The target is a bacterial carrier domain-containing protein, possibly just one domain of it, with this sequence: MTRSEQLKALRADVDALVHADEATVLAALPQWDSLAILLVVSHFEHVHEIEITGAQVRACRTVGDILNLIHSLS

The binder is a nanobody, which starts as: QVQLVESGGGLVQPGGSLRLSCAASRSLEGALRYGWYRQAPGKERESVASHVLLFPPYYADSVKGRFTISRDNAKNTVYLQMNSLKPEDTAVYYCTTRYVDEFDRSWGQGTQVTVSS

Backbone model:
Amino acid sequence: MTRSEQLKALRADVDALVHADEATVLAALPQWDSLAILLVVSHFEHVHEIEITGAQVRACRTVGDILNLIHSLS
Amino acid sequence: QVQLVESGGGLVQPGGSLRLSCAASRSLEGALRYGWYRQAPGKERESVASHVLLFPPYYADSVKGRFTISRDNAKNTVYLQMNSLKPEDTAVYYCTTRYVDEFDRSWGQGTQVTVSS
């Protein structure tokens, strides 16, 4: 899966990220809340079979930081 | 750490039905994932059915249309309804859960299901 495909798949599952690119700062997103974080964790569990925590997602600053979790935890 | 206790296993004839239960010590309303695995003698543990929050349930091809995973949040219990049982379904069945704050899944002790005439 390419990085572009990973971003597209993530946006499809997480409404808060629908217009985001890798440089997007998560804290600037109007819908970046606890539900958005759960959707990211669920996306990783279901799509990538990667077990991440809400704390790991919350520690990310940009959308690119979230995509980096795909490789750093596998 | 979540405690999981399976029950409902037993001996059943081919074509019969069983419902497995898994009582969880932590509220299932917060569960990210819950599921059932099985292990037959001499085989590796395999996924049977699972449910990840906000996604459709997964079923192994060997059990599709025969098994149904569900939960009851009020009873804090996960179920596996097993219909049209075959001798090949004979195994120890394990419940598993994962919560968003956990790095690893929790596992139950297992319940034996034996399908034999």
């Amino acid at each position: 899966m390419t990085r572009s495909e990973q971003l597209k798949a993530l946006r499809a599952d997480v409404d808060a990220l629908v217009h985001a690119d890798e440089a997007t700062v998560l804290a600037a997103l109007p819908q970046w809340d606890s539900l958005a974080i759960l959707l990211v964790v669920s996306h990783f569990e279901h799509v990538h079979e990667i077990e991440i925590t809400g704390a790991q997602v919350r520690a990310c600053r940009t959308v690119g930081d979230i995509l980096n979790l795909i490789h750093s935890l596998s | 750490q979540v405690q999981l206790v399976e029950s409902g296993g037993g001996l059943v004839q081919p074509g019969g039905s069983l419902r497995l239960s898994c009582a969880a010590s932590r509220s299932l309303e917060g569960a990210l994932r819950y599921g059932w695995y099985r292990q037959a003698p001499g085989k590796e543990r395999e996924s049977v059915a699972s449910h990840v929050l906000l996604f459709p349930p997964y079923y192994a091809d060997s059990v599709k249309g025969r098994f149904t995973i569900s939960r009851d949040n009020a009873k804090n219990t996960v179920y596996l309804q097993m219909n049209s049982l075959k001798p090949e379904d004979t195994a120890v069945y394990y419940c598993t859960t994962r919560y968003v704050d956990e790095f690893d899944r929790s596992w139950g002790q297992g319940t034996q299901v034996t399908v034999s005439s």

The site is largely helical. Target residues L35, L38, L39 and V41 offer a hydrophobic surface, alongside the polar S42, H43 and H46 and the acidic D13 and E45. A target loop carrying E49, E51, I52 and T53 leads into another helix with G54, A55 and R58.

Both chains are numbered sequentially, with no antibody numbering scheme. Every structure and every shift in binding here comes from computation, and none has been checked by experiment. We compare each variant with the baseline, the best design so far, beginning with a nanobody that has no reliable modelled placement on the target.

## Variant 1: V100I, D101E, F103P

We begin in CDR3 with V100I, D101E and F103P, and predicted affinity rises. A defined complex now appears. I100 rests against target L38, V41 and G54, with a backbone-to-backbone hydrogen bond to G54. E101 forms a salt bridge with target R58 and hydrogen-bonds to the backbone of target A55, while P103 lies on target T53. Glutamate's longer reach and proline's rigidity may both help, though we cannot divide the credit. This becomes the baseline.

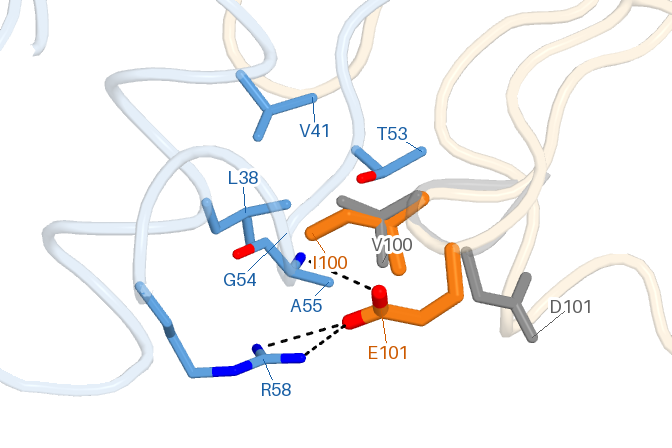
V100I and D101E near target L38, V41, G54, A55 and R58, with old side chains gray, new ones orange and target residues blue. Here and below, any dashes link polar atoms that lie close in one sampled model; some don't hold up in repeat predictions, and the text doesn't count them.

## Variant 2: L32V, R33L, R98G

The combination of L32V and R33L in CDR1 with R98G in CDR3 is computed to be strongly unfavorable, and no dependable complex remains. In the baseline, L32 covers target V41, S42 and E45, and both arginines form salt bridges with that glutamate. Removing both positive charges plausibly leaves it without a partner.

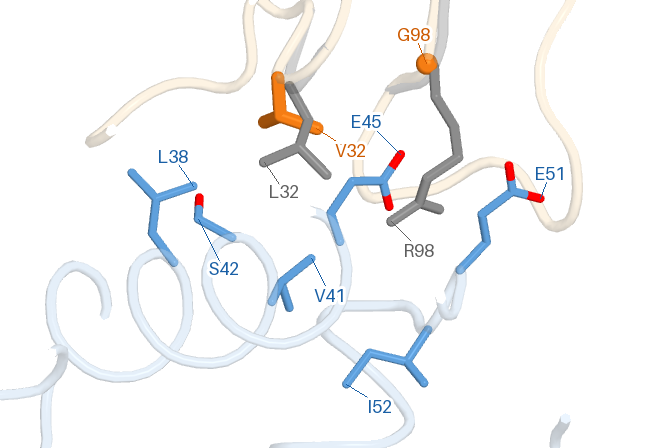
L32V and R98G overlaid on the baseline pose, near target V41, E45 and E51.

## Variant 3: L32Y, I100L

With L32Y and I100L, predicted affinity falls sharply, and the nanobody's placement becomes uncertain. The original side chains both touch target V41. Tyrosine may be too bulky there, or leucine may branch in the wrong place to stand in for isoleucine.

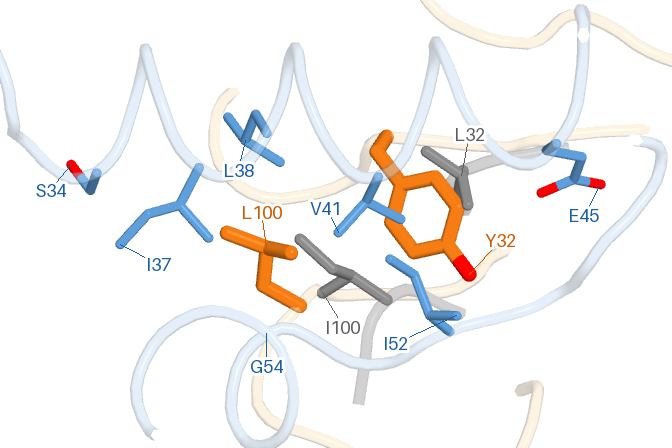
L32Y and I100L near target L38, V41, E45 and G54.

## Variant 4: R98Y, I100Y

Two tyrosines in CDR3, R98Y and I100Y, are predicted to be very harmful, leaving no trustworthy structure. R98 pairs with target E45 and hydrogen-bonds to the backbone of target I52. Tyrosine cannot supply its charge, and a second ring may crowd the space I100 fills.

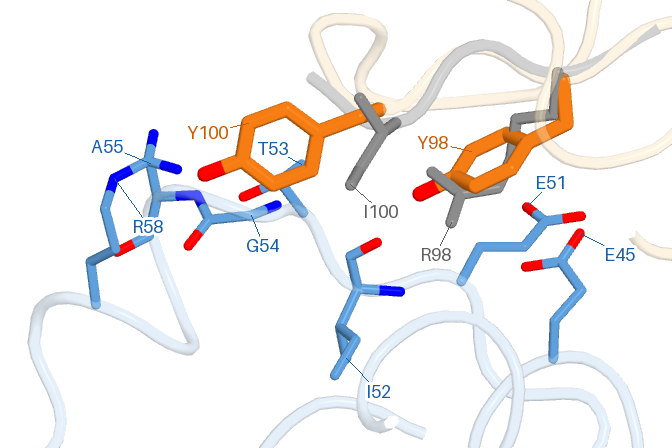
R98Y and I100Y overlaid on the baseline pose, near target E45, I52 and G54.

## Variant 5: R33K

On its own, R33K is predicted to be harmless, with no clear gain. Lysine keeps the contact and salt bridge with target E45, so arginine's particular shape seems dispensable here. The baseline stays as it is.

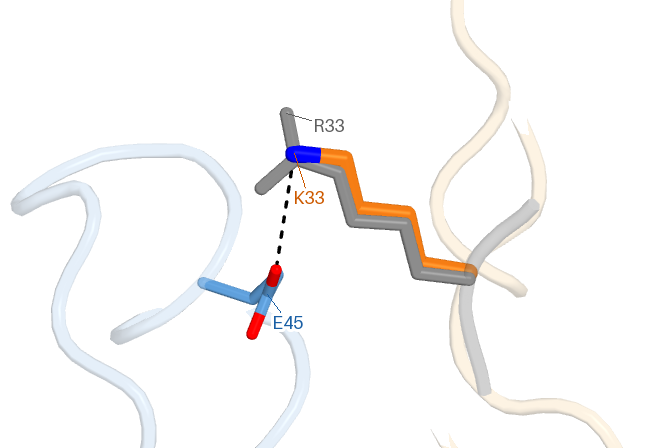
R33K beside target E45.

## Variant 6: L53I, F55L, P103F

Next come L53I and F55L in CDR2, together with P103F, and predicted affinity falls steeply. The model no longer settles on a binding mode. The baseline has L53 on target L38, P103 on target T53, and the F55 ring across target D13, S42, H43 and H46. Losing that broad ring or the proline's stiffness could explain the result.

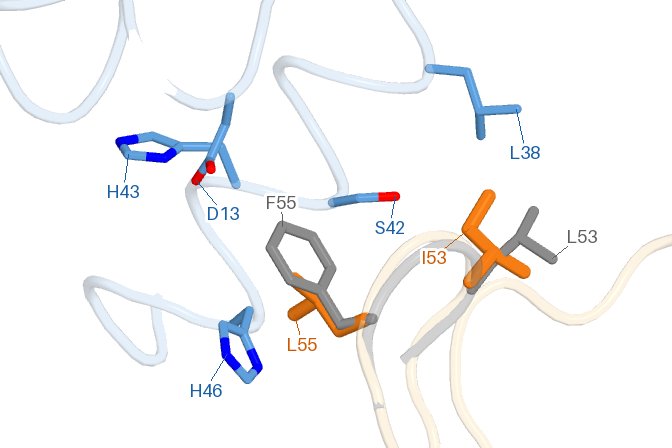
L53I and F55L overlaid on the baseline pose, near target L38, S42, H43 and H46.

## Variant 7: L53G

The single edit L53G is computed to be unfavorable, and the placement is again doubtful. L53 touches target L38 with its side chain and hydrogen-bonds to target S42 with its backbone. Glycine removes that side chain and probably loosens the loop.

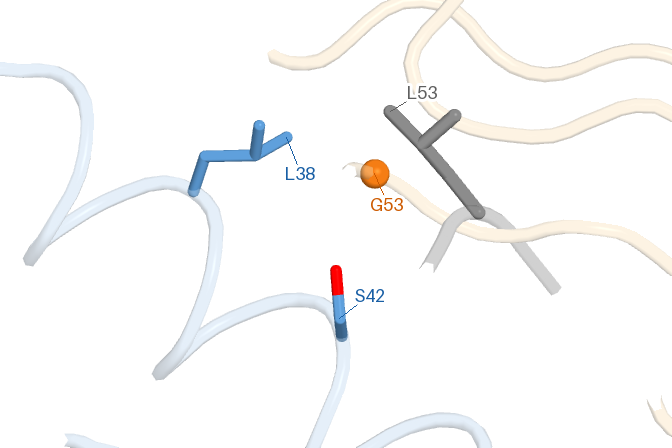
L53G near target L38 and S42.

## Variant 8: R98Q, I100D

Pairing R98Q with I100D is predicted to be severely harmful, with no credible complex. Glutamine cannot replace the salt bridge to target E45, and aspartate would put a charge against the hydrophobic target L38 and V41. Either could be costly.

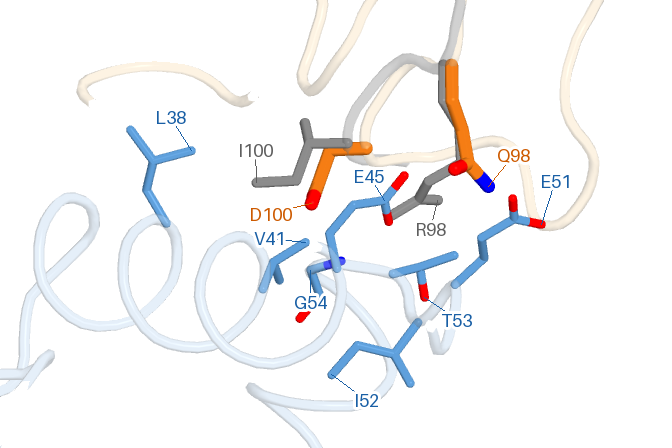
R98Q and I100D overlaid on the baseline pose, near target L38, V41 and E45.

## Variant 9: L32S, L54F

When we combine L32S with L54F in CDR2, predicted affinity rises. S32 trades leucine's packing for a hydrogen bond to target E45, while R33 loses its salt bridge there. F54 meets target L38 and L39 just as leucine did, perhaps covering them more fully. Both edits enter the baseline.

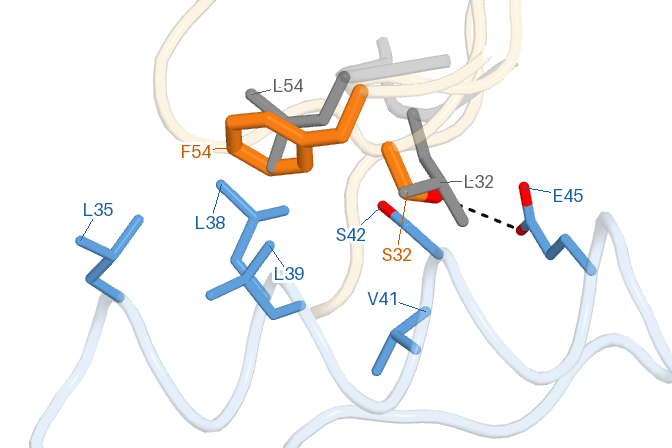
L32S and L54F near target L38, L39, V41 and E45.

## Variant 10: R98K

R98K is computed to be unfavorable. Arginine engages target E45, E51 and the backbone of I52, whereas lysine only grazes them. Charge alone is apparently insufficient here: arginine's longer reach and flat, hydrogen-bonding guanidinium group probably let it span the helix and loop.

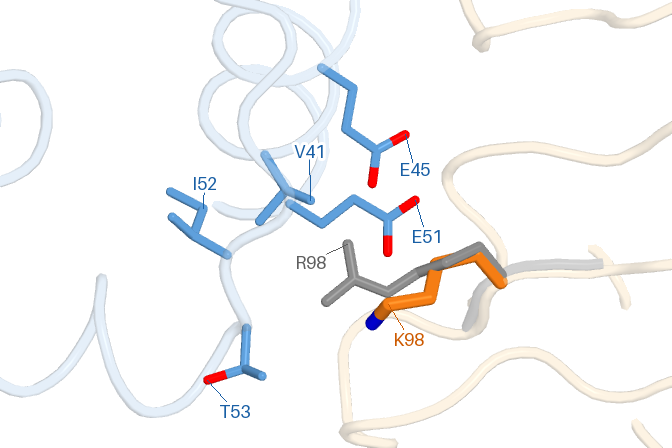
R98K near target E45, E51 and I52.

## Variant 11: V52N, F55Y

Back in CDR2, we make V52N and F55Y, and predicted affinity falls. V52 sits against target S42 and E45, but asparagine scarcely reaches them. Y55 keeps the ring's contacts and adds a hydrogen bond to target D13, while F54 loses target L38. The new bond evidently does not make up for the poorer packing.

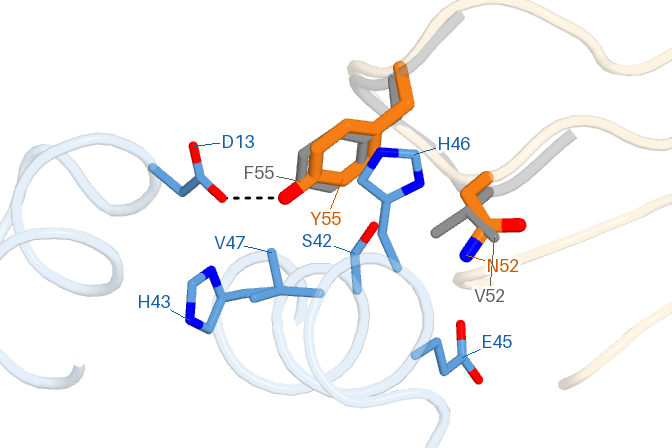
V52N and F55Y near target D13, S42, E45 and H46.

## Variant 12: R98A

R98A is predicted to be highly harmful, and the complex loses its definition. Alanine can neither pair with target E45 nor reach the backbone of target I52. As a lone edit, it shows how heavily the modelled interface depends on this arginine.

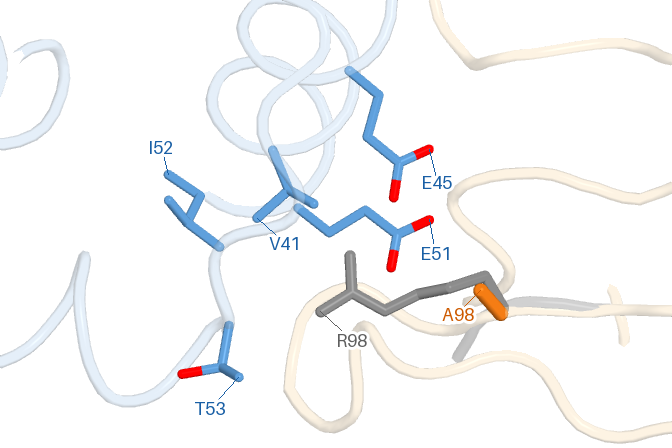
R98A overlaid on the baseline pose, near target E45, E51 and I52.

## Variant 13: L53Y, F55L, R98L

Together, L53Y, F55L and R98L are computed to be very unfavorable, with no reliable placement. They add bulk beside target L38, take the ring away from target H43 and H46, and remove the arginine at target E45. That last loss could well be enough by itself.

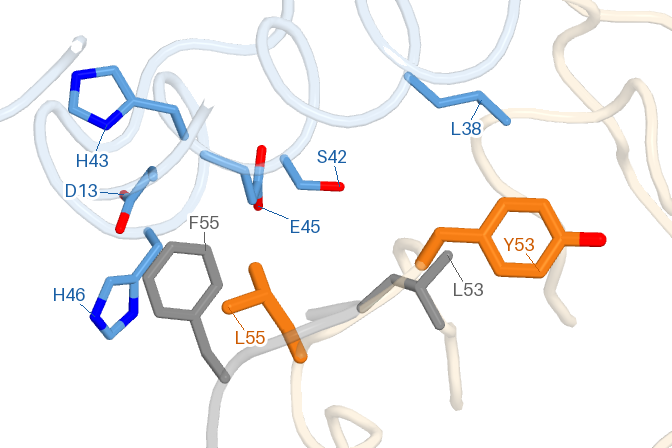
L53Y and F55L near target L38, S42, H43 and H46.

## Variant 14: F54L, E102N

Predicted affinity, with F54L and E102N in place, falls. Leucine keeps target L39 but loses L38, and neighboring F55 slips off target S42. Binder position 102 hardly meets target T53 before or after, which makes the smaller side chain at 54 the likelier cause.

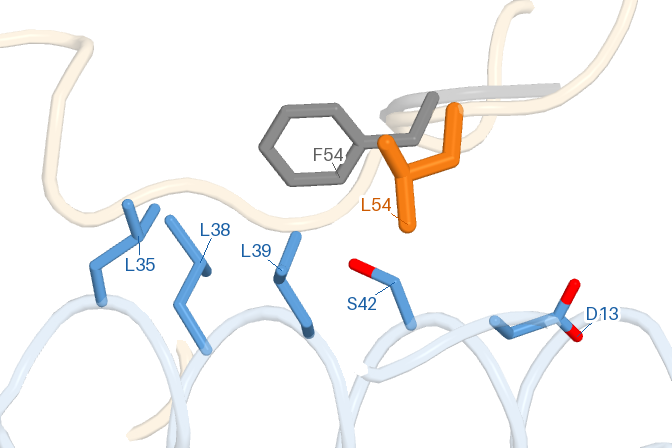
F54L near target L35, L38 and L39.

## Variant 15: S32L

The reversal S32L is predicted to be helpful. Leucine gives up serine's hydrogen bond to lie against target V41 and E45, and R33 recovers its salt bridge. Hydrophobic cover seems worth more here than the polar bond. This new baseline differs from variant 1 only by L54F, so we can credit phenylalanine with the gain in variant 9.

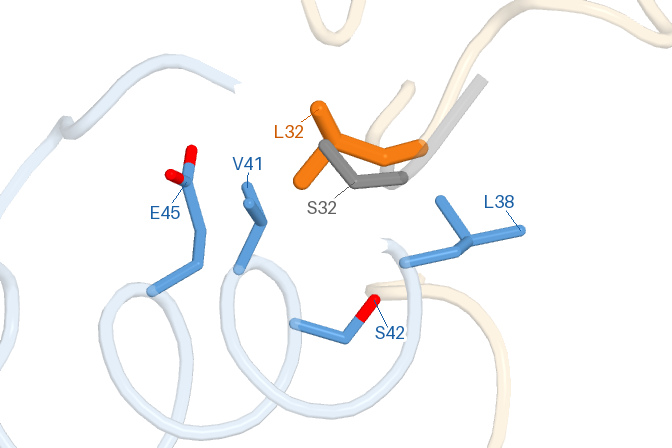
S32L near target V41, S42 and E45.

## Variant 16: R105K

For R105K in CDR3, predicted affinity is essentially unchanged. Lysine preserves the salt bridge to target E51, suggesting that either positive side chain can serve. We keep the baseline's arginine.

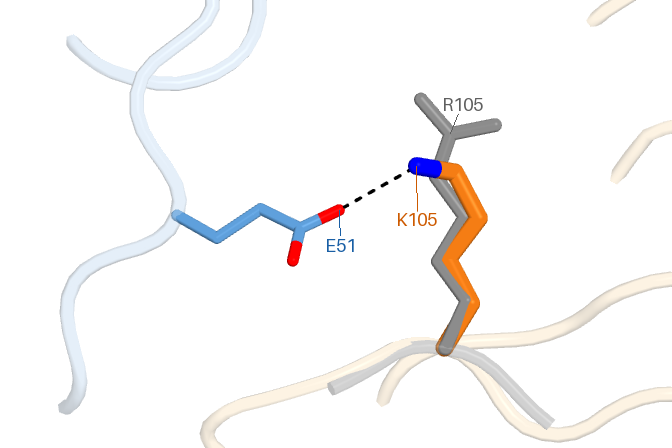
R105K beside target E51.

## Variant 17: R33S, Y58K

R33S with Y58K in CDR2 is computed to be favorable. S33 replaces the salt bridge to target E45 with a hydrogen bond, and R105 now pairs with that glutamate. Y58 had no consistent contact, but K58 forms a salt bridge with target E49, rests on target H46 and hydrogen-bonds to its backbone. Binder D104 also no longer sits close to the like-charged target E51. Positive charge seems better spread over this acidic patch, although neither edit is tested alone. Both carry forward.

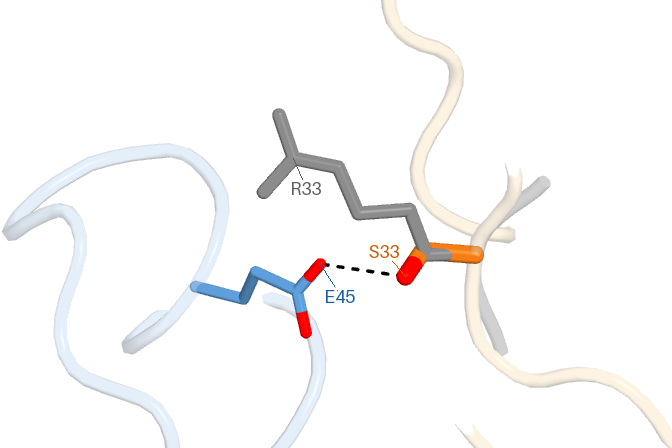
R33S beside target E45.

## Variant 18: L53I, F54L, F55L

With L53I, F54L and F55L, predicted affinity falls a long way. I53 preserves leucine's contacts, but L54 loses target L35, and L55 loses target D13 and H43. The shrinking footprint points to the missing rings, whose broad faces leucine cannot match.

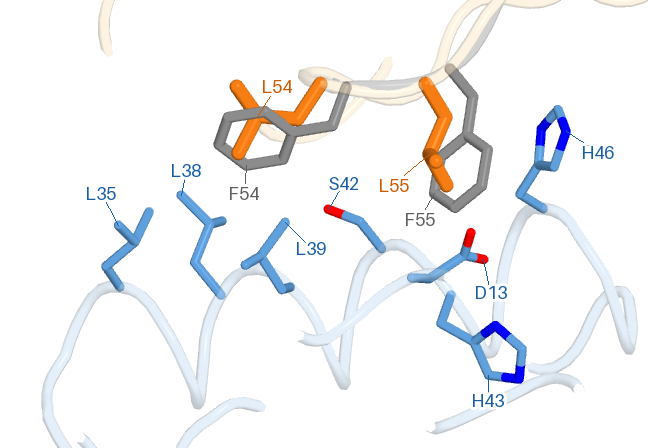
F54L and F55L near target D13, L35, L38, L39 and H43.

## Variant 19: L32V, L53M, E101Y

The set L32V, L53M and E101Y is predicted to be harmless, without a clear benefit. V32 keeps target V41 but loses S42, and M53 makes little contact. Y101 exchanges the salt bridge to target R58 for a hydrogen bond and lies along target G54, A55 and R58. Gains and losses may cancel, and the baseline stands.

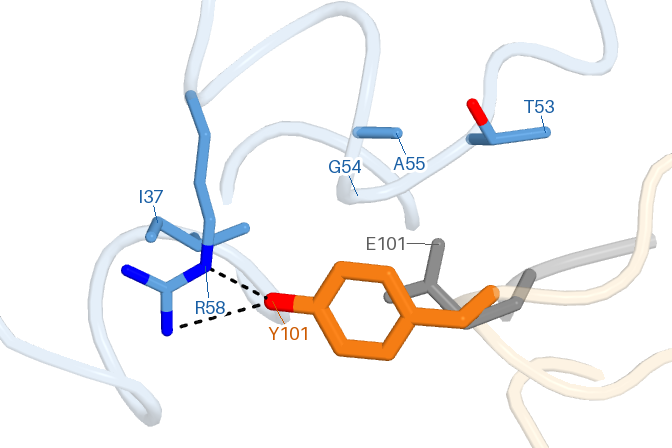
E101Y near target G54, A55 and R58.

## What the target wants

The best design is variant 17, carrying R33S, L54F, Y58K, V100I, D101E and F103P. Its interface is modelled with confidence, and its predicted affinity is far above that of the start.

Its sequence is: QVQLVESGGGLVQPGGSLRLSCAASRSLEGALSYGWYRQAPGKERESVASHVLFFPPKYADSVKGRFTISRDNAKNTVYLQMNSLKPEDTAVYYCTTRYIEEPDRSWGQGTQVTVSS

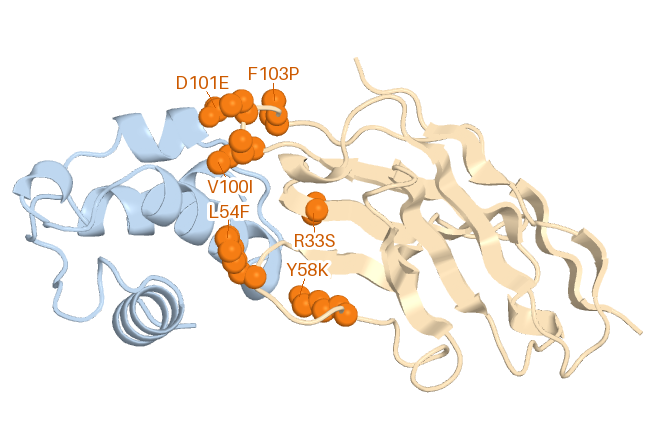
The final complex, with the target pale blue, the binder pale orange and side chains that differ from the start as orange spheres.

The predictions favor hydrophobic cover for the target's helix: aromatic rings at binder positions 54 and 55, over target L35, L38, L39 and the histidines, supported by binder L32, V52, L53 and I100. For the acidic patch of target E45, E49 and E51, they favor arginine specifically at binder position 98, lysine at 58 alongside serine at 33, and either positive residue at 105. Binder E101 and P103 complete the interface at target R58 and T53, although tyrosine at 101 is tolerated in combination.

They argue against replacing binder R98, shrinking the CDR2 rings, putting glycine at 53, or trading hydrophobic packing for a hydrogen bond at 32. Replacements for binder I100 also fare poorly, but always alongside another edit, so that warning is less certain.